User: How does an antibody grip a largely helical surface where greasy side chains lie among lysines and carboxylates? It has to cover the nonpolar parts without stranding charges away from water. My target is a cytochrome c domain-containing protein from Gammaproteobacteria.

Target sequence: MVSRLVIFYAVFISLITFNAHADSHHPQEFLQSISGTKNEGEQVYAHFCVNCHATKPLIPVGAPRIGDEEDWKIRLKQGMDVLFKHTDEGLNAMPPRGGCFECTDKQLILAIKFMLPHATQEKPTK

Starting antibody Fv: VH: QVQLVQSGAEVKKPGASVKVSCKAFGYTFTKYYIHWVRQAPGQGLEWVGWIDPDDGDTNYAQKFQGRVTMTRDTSISTAYMELSRLRSDDTAVYYCARELDVFYGFAIWGQGTMVTVSS VL: DIQMTQSPSSVSASVGDRVTIACRASESIRDLLNWYQQRPGKAPQLLIYAIDSLESGVPSRFSGSGSGTDFTLTINSLQPEDFATYYCQQVLLYPYTFGGGTKLEIK

Predicted starting complex, target first:
Amino acid sequence: MVSRLVIFYAVFISLITFNAHADSHHPQEFLQSISGTKNEGEQVYAHFCVNCHATKPLIPVGAPRIGDEEDWKIRLKQGMDVLFKHTDEGLNAMPPRGGCFECTDKQLILAIKFMLPHATQEKPTK
Amino acid sequence: QVQLVQSGAEVKKPGASVKVSCKAFGYTFTKYYIHWVRQAPGQGLEWVGWIDPDDGDTNYAQKFQGRVTMTRDTSISTAYMELSRLRSDDTAVYYCARELDVFYGFAIWGQGTMVTVSS
Amino acid sequence: DIQMTQSPSSVSASVGDRVTIACRASESIRDLLNWYQQRPGKAPQLLIYAIDSLESGVPSRFSGSGSGTDFTLTINSLQPEDFATYYCQQVLLYPYTFGGGTKLEIK
């Protein structure tokens, strides 16, 4: 998971404050550690979804971008059942479960909700 | 100060149509779906459908398909629900509601519009 | 369509009591379960979304629990203003559906 980060630490010791622990290399340990937290959906997004779904994605495959109203407009009309089914089974360049097979269904739904556009009102809590 | 304000009570005969309005205040009207929910006297809540005010697209419960038409006028931030070929069992309070956010609960409700269908 | 079944249909209780209201879905609705309070003559008000998340301004004596198909609304230390009808709702699948309601009467 953080193999690049660990190697990066070894090469750039003078650059790195060791305050960031690249701890769990097992998705289950990470996912258990965030379960029930206020920002659970955001953390799932950041670890498993962000490379494709960010505003400026590292992997530019045309995935709907976090918070983008136009990208999500048609998808929202289909309802959560369809959104979740596409996440679970994969769709186009998106792998099944976004590659997080260890995520619970609840964790995937929280990540989906975190990526949806929000009108200028409150964000939901965990 | 976010609110939905509905048109007044209506009395109709069987076979007629009714059009209920729902005016939005205090938020950007086109950013949230407007849902319609009805409640017959002494009964529970029944979802009728939604309209997306941004493009006018709709989704109706199958029970109402062919009799309900939802529209909006974005220039006055108002949604409408029209129900045709009224029957006595359409007598209900009709509410408009807005979600807190998509796939969350209905956080904002209009005050309701009583529609009475009687001969 | 997903059927939502509430029980009991009515309950009488005293101020200070703990009350539980059950809601069962005909199939799994994951965490897409909401609770509403409707006072006589008023529109429904959102109490709880996503099983256990309290809407802004809702007193902490209200709580939700459950998973999958079985859900519970709990009111601790019942107050006079809690006299109302309570509805559960699923928002997984269209058409969205509500439970039949539970009328809470304060003695």

Model: All structures and binding outcomes here are computed predictions, not laboratory measurements. Numbering runs sequentially along each chain, without an antibody scheme.

In the starting model, heavy-chain D52, D54, D55 and D57 in CDR-H2 form salt bridges with the target's K73 and K77 pair. Heavy-chain F103 lies against target L76, G79, M80, L83 and L116, while the light chain reaches target M80, D81, F84 and their neighbours. Each candidate is compared with the reference, the best design so far.

User: What's the likely effect of light-chain L93K?

Model: Likely a gain in binding, and this candidate becomes the reference. In CDR-L3, both leucine and lysine rest against target D81. A positive charge plausibly suits that acidic neighbour better, although no salt bridge appears.

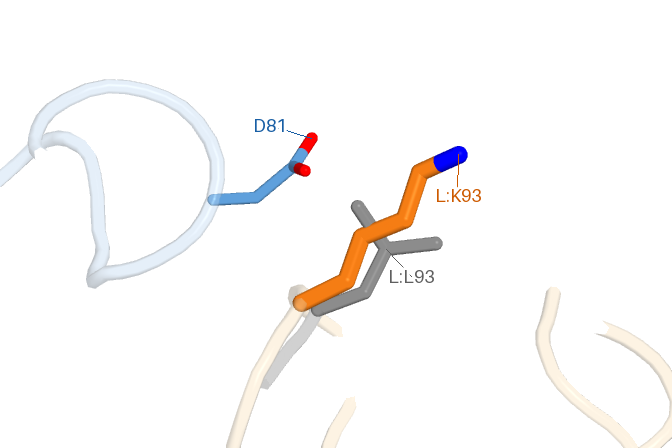
Light-chain L93K beside target D81, with the old side chain gray, the new one orange and the target blue. Here and below, any dashes link polar atoms that lie close in one sampled model; the text goes by what most predictions agree on, which may be fewer bonds.

User: Is complex formation favoured or disfavoured by heavy-chain R98K?

Model: Neither, by prediction, so the reference stands. The substitution keeps a positive charge at the base of CDR-H3, where neither residue makes lasting contact with the target.

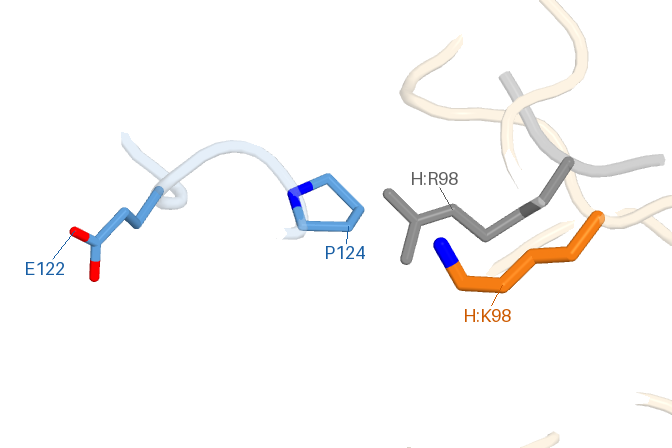
Heavy-chain R98K, shown with target E122 and P124.

User: Does light-chain Y94N do anything to binding at all?

Model: Yes, it weakens predicted binding, so tyrosine stays. This CDR-L3 ring lies against target Q78 and G79, whereas asparagine only grazes target K77. Hydrogen bonds appear from heavy-chain D101 to target H118 and between the backbones of light-chain L92 and target M80, while heavy-chain K31 leaves target H118. Losing the ring's broad surface seems to outweigh those additions.

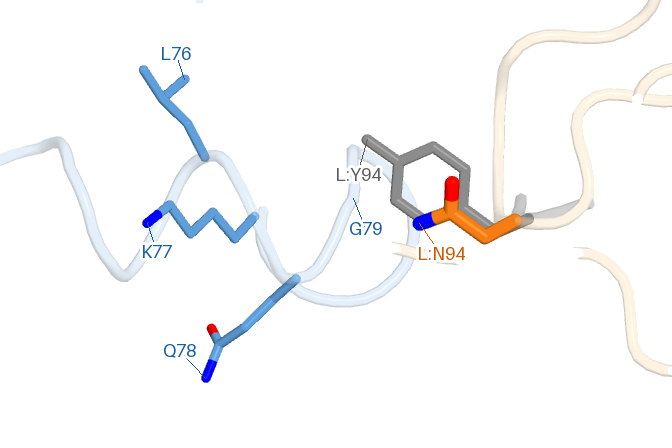
Light-chain Y94N, with target L76, K77, Q78 and G79.

User: Consider heavy-chain L100S. Does it raise, lower or preserve binding?

Model: It lowers predicted binding sharply, and leucine is retained. In the reference, this CDR-H3 leucine touches target P124. The serine candidate cannot be placed reliably on the target, so there are no new contacts to interpret. Perhaps the loop needs nonpolar bulk here to hold its shape.

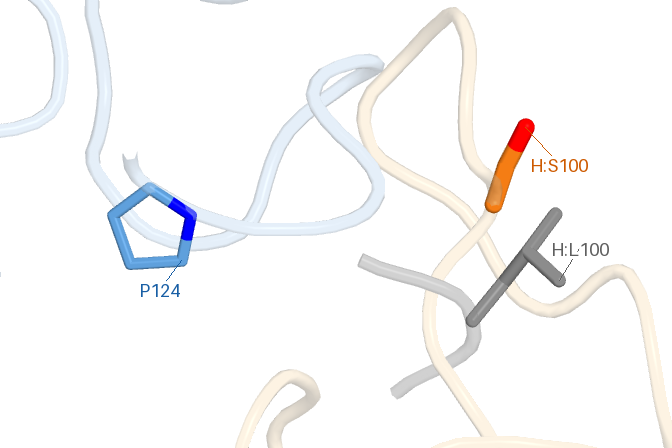
Heavy-chain L100S, shown with target P124.

User: Does the light-chain L92F variant still hold onto the target as well as before?

Model: Yes, and it is predicted to hold far better. It becomes the reference, carrying light-chain L93K along. Both residues at this CDR-L3 position press against target M80 and D81 and make a backbone-to-backbone hydrogen bond with the latter. Elsewhere, heavy-chain D101 gains a hydrogen bond to target H118 as heavy-chain K31 loses touch with it. The larger ring may cover the methionine more fully, but the unchanged local partners leave the size of the gain unexplained.

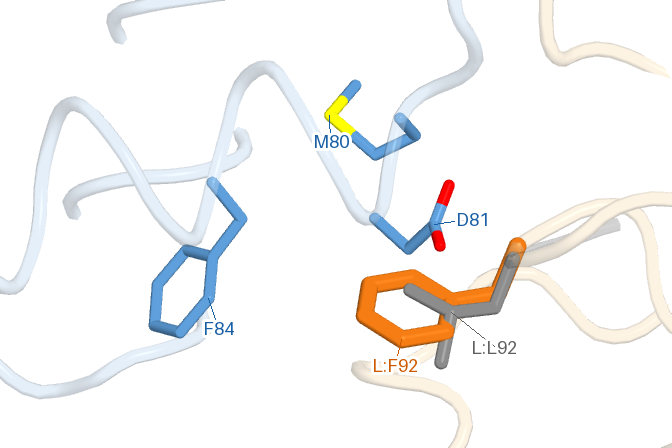
Light-chain L92F, with target M80, D81 and F84.

User: What's the likely effect of light-chain S56N?

Model: Likely no real change, so serine stays. Neither small polar residue engages the target consistently from this CDR-L2 position.

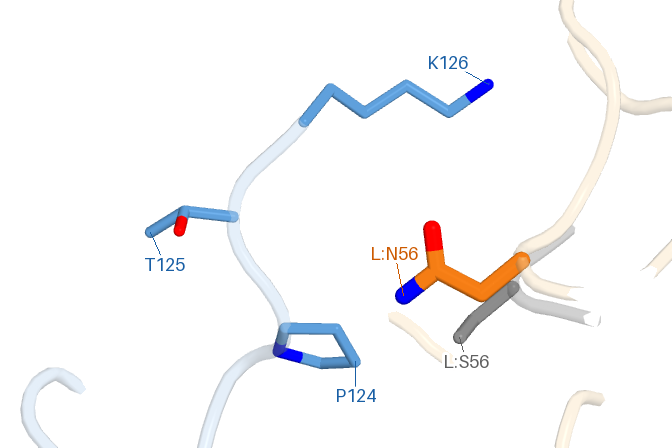
Light-chain S56N, with target P124, T125 and K126.

User: Is complex formation favoured or disfavoured by heavy-chain F103M?

Model: Disfavoured in the model, so the reference keeps phenylalanine. Its ring spans target L76, G79, M80, L83 and L116 from CDR-H3. Methionine retains only L116 of these and adds target K113. Heavy-chain V102 picks up target M80, while heavy-chain D101 loses its packing against target H118. A slender, flexible side chain apparently fills this hydrophobic patch less well than a flat ring, even though both are nonpolar.

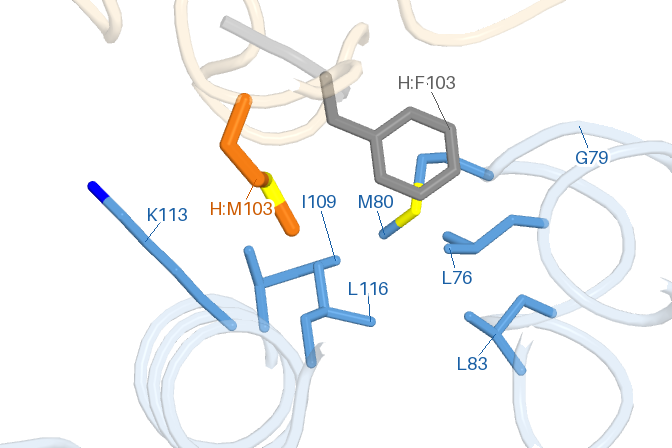
Heavy-chain F103M, with target L76, G79, M80, L83, I109, K113 and L116.

User: Does light-chain E55Q do anything to binding at all?

Model: Not really, it's computed to be neutral and is not kept. This CDR-L2 glutamate sits near the like-charged target E122 in the starting model, but has no persistent partner in the reference, and glutamine finds none either. There may be little repulsion to relieve.

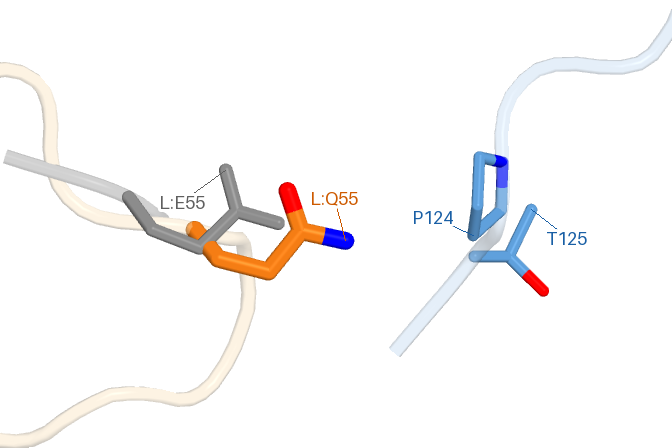
Light-chain E55Q, with target P124 and T125.

User: Consider heavy-chain V102S. Does it raise, lower or preserve binding?

Model: It preserves predicted binding, leaving the reference unchanged. Valine in CDR-H3 leans on target L76, while serine just brushes target L76 and L116. The valine contact therefore seems dispensable, perhaps because the neighbouring heavy-chain F103 also covers that leucine.

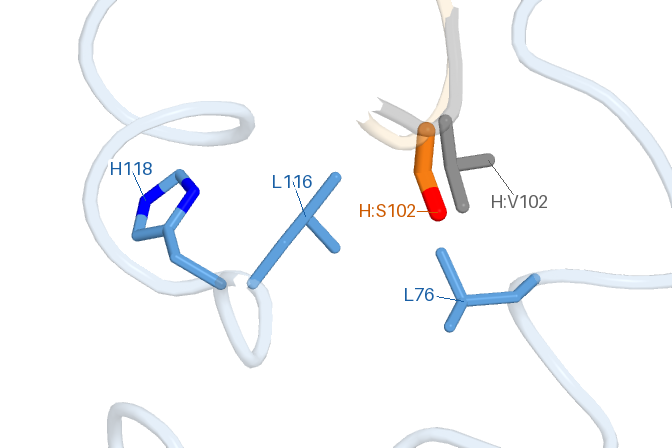
Heavy-chain V102S, with target L76, L116 and H118.

User: Does the light-chain S56F variant still hold on as well as before?

Model: Yes, about as well in the prediction, so serine remains. Serine has no stable partner, and phenylalanine merely skims target K123. Heavy-chain D101 also stops packing against target H118. An added ring probably offers little without a surface to settle on.

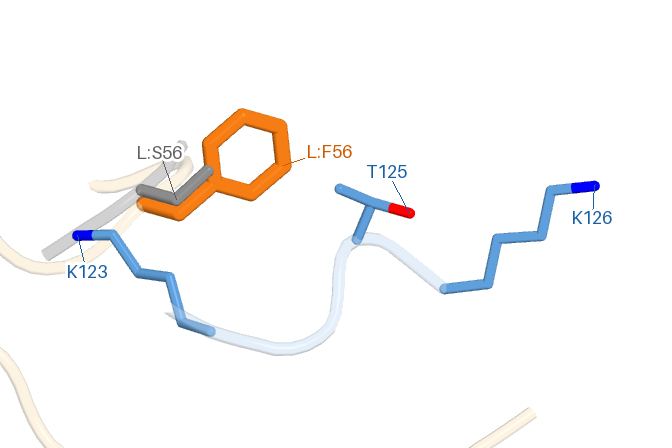
Light-chain S56F, with target K123, T125 and K126.

User: What's the likely effect of heavy-chain Y27I?

Model: Likely little change, and the reference stands. Neither tyrosine nor isoleucine keeps contact with the target from this CDR-H1 position, which fits the neutral result.

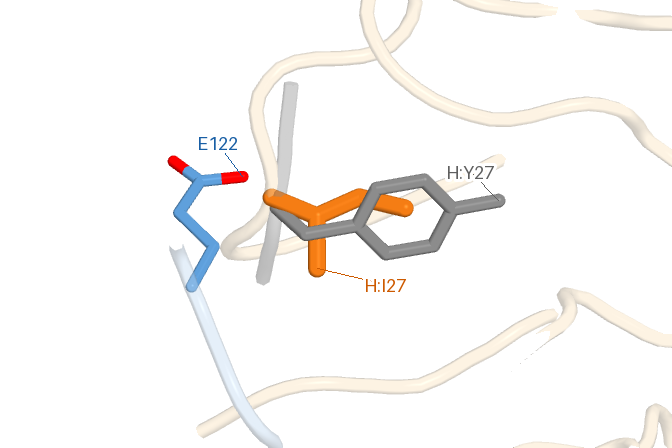
Heavy-chain Y27I, shown with target E122.

User: Is complex formation favoured or disfavoured by light-chain Y49F?

Model: Neither; modelled formation is essentially unaffected, and tyrosine stays. This framework residue has no firm contact in the reference, while phenylalanine meets target P124. Tyrosine reaches that proline in the starting model too, suggesting a marginal contact with little need for the hydroxyl.

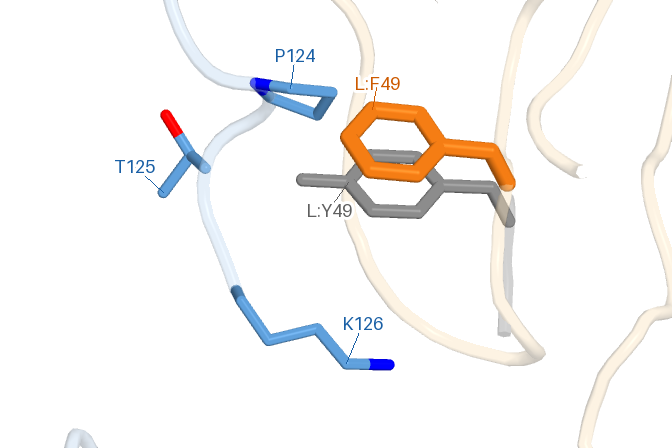
Light-chain Y49F, with target P124, T125 and K126.

User: Does heavy-chain L100T do anything to binding at all?

Model: Yes, it is expected to weaken it, so leucine stays. Leucine has no sustained target contact in the present reference, whereas threonine rests against target K123, so contacts don't explain the loss. With serine also faring poorly, a reasonable inference is that leucine supports CDR-H3 in a way smaller polar residues cannot.

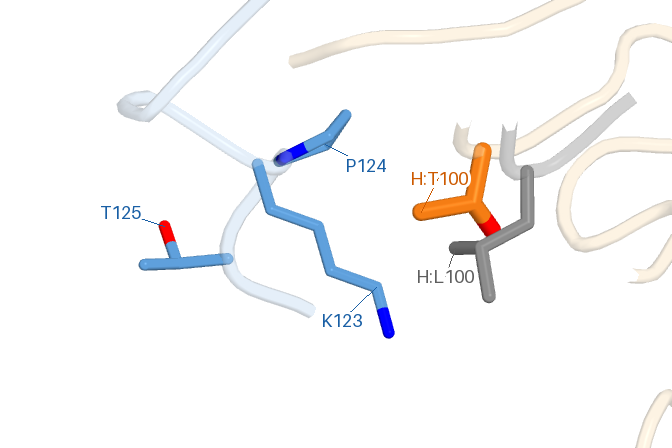
Heavy-chain L100T, with target K123, P124 and T125.

User: Consider light-chain D31W. Does it raise, lower or preserve binding?

Model: It lowers predicted binding greatly and is dropped. The CDR-L1 aspartate hardly reaches target K106, while tryptophan lies against it, and heavy-chain V102 gains contact with target L116. Despite the added contact, replacing a negative charge with a bulky ring probably suits the surroundings of target K106 and K113 poorly.

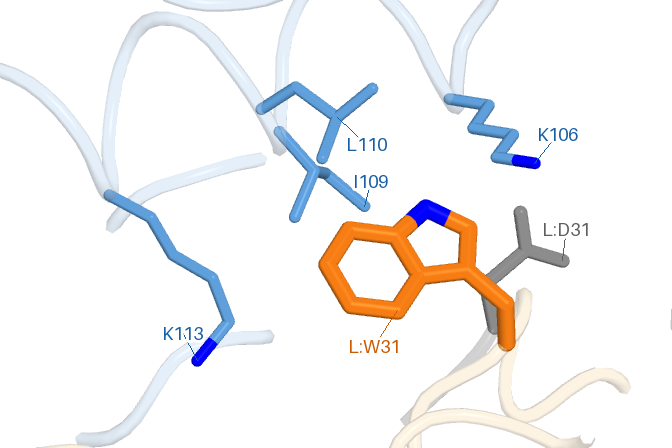
Light-chain D31W, with target K106, I109, L110 and K113.

User: Does the light-chain R30I variant still hold on as well as before?

Model: Yes, and even better by prediction, making it the reference. Arginine in CDR-L1 contacts target F84 and I109 and forms a salt bridge with target D105. Isoleucine gives up the bridge but nestles against all three and target K106. Nearby, light-chain D31 gains a salt bridge to target K113, light-chain L32 reaches target I109, and light-chain F92 reaches target F84. The compact, uncharged side chain may let these loops settle closer.

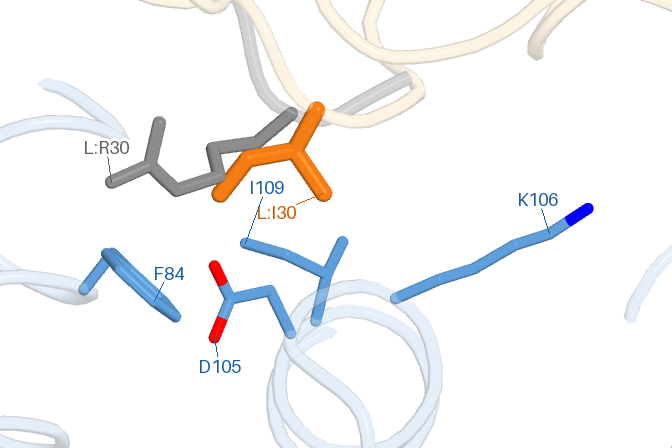
Light-chain R30I, with target F84, D105, K106 and I109.

User: Which design is best overall?

Model: The candidate combining light-chain R30I, L92F and L93K. It is predicted to bind far better than the start, with a confidently modelled interface.

Its sequence: VH: QVQLVQSGAEVKKPGASVKVSCKAFGYTFTKYYIHWVRQAPGQGLEWVGWIDPDDGDTNYAQKFQGRVTMTRDTSISTAYMELSRLRSDDTAVYYCARELDVFYGFAIWGQGTMVTVSS VL: DIQMTQSPSSVSASVGDRVTIACRASESIIDLLNWYQQRPGKAPQLLIYAIDSLESGVPSRFSGSGSGTDFTLTINSLQPEDFATYYCQQVFKYPYTFGGGTKLEIK

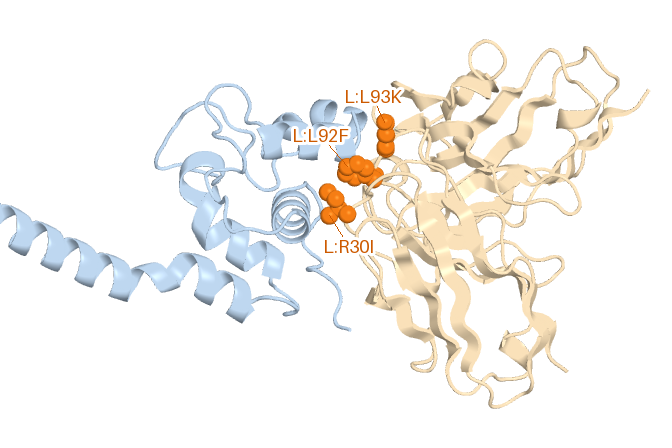
The whole final complex, with the target pale blue, the binder pale orange and the side chains changed from the start as orange spheres.

User: What does this target want from a binder?

Model: The predictions favour nonpolar coverage bordered by matching charges. Aromatic rings suit heavy-chain 103 and light-chain 92, around target M80, and light-chain 94, against target Q78 and G79. A compact hydrophobe suits light-chain 30, by target F84 and I109. Lysine at light-chain 93 complements target D81, and aspartate at light-chain 31 complements target K113. The acidic CDR-H2 cluster pairs with target K73 and K77, though no substitution tests it.

The predictions argue against giving up the rings at heavy-chain 103 or light-chain 94, placing a small polar residue at heavy-chain 100, or trading the light-chain 31 acid for a bulky aromatic. The substitutions at light-chain 49, 55 and 56, toward the target's C-terminal tail, offer little predicted benefit.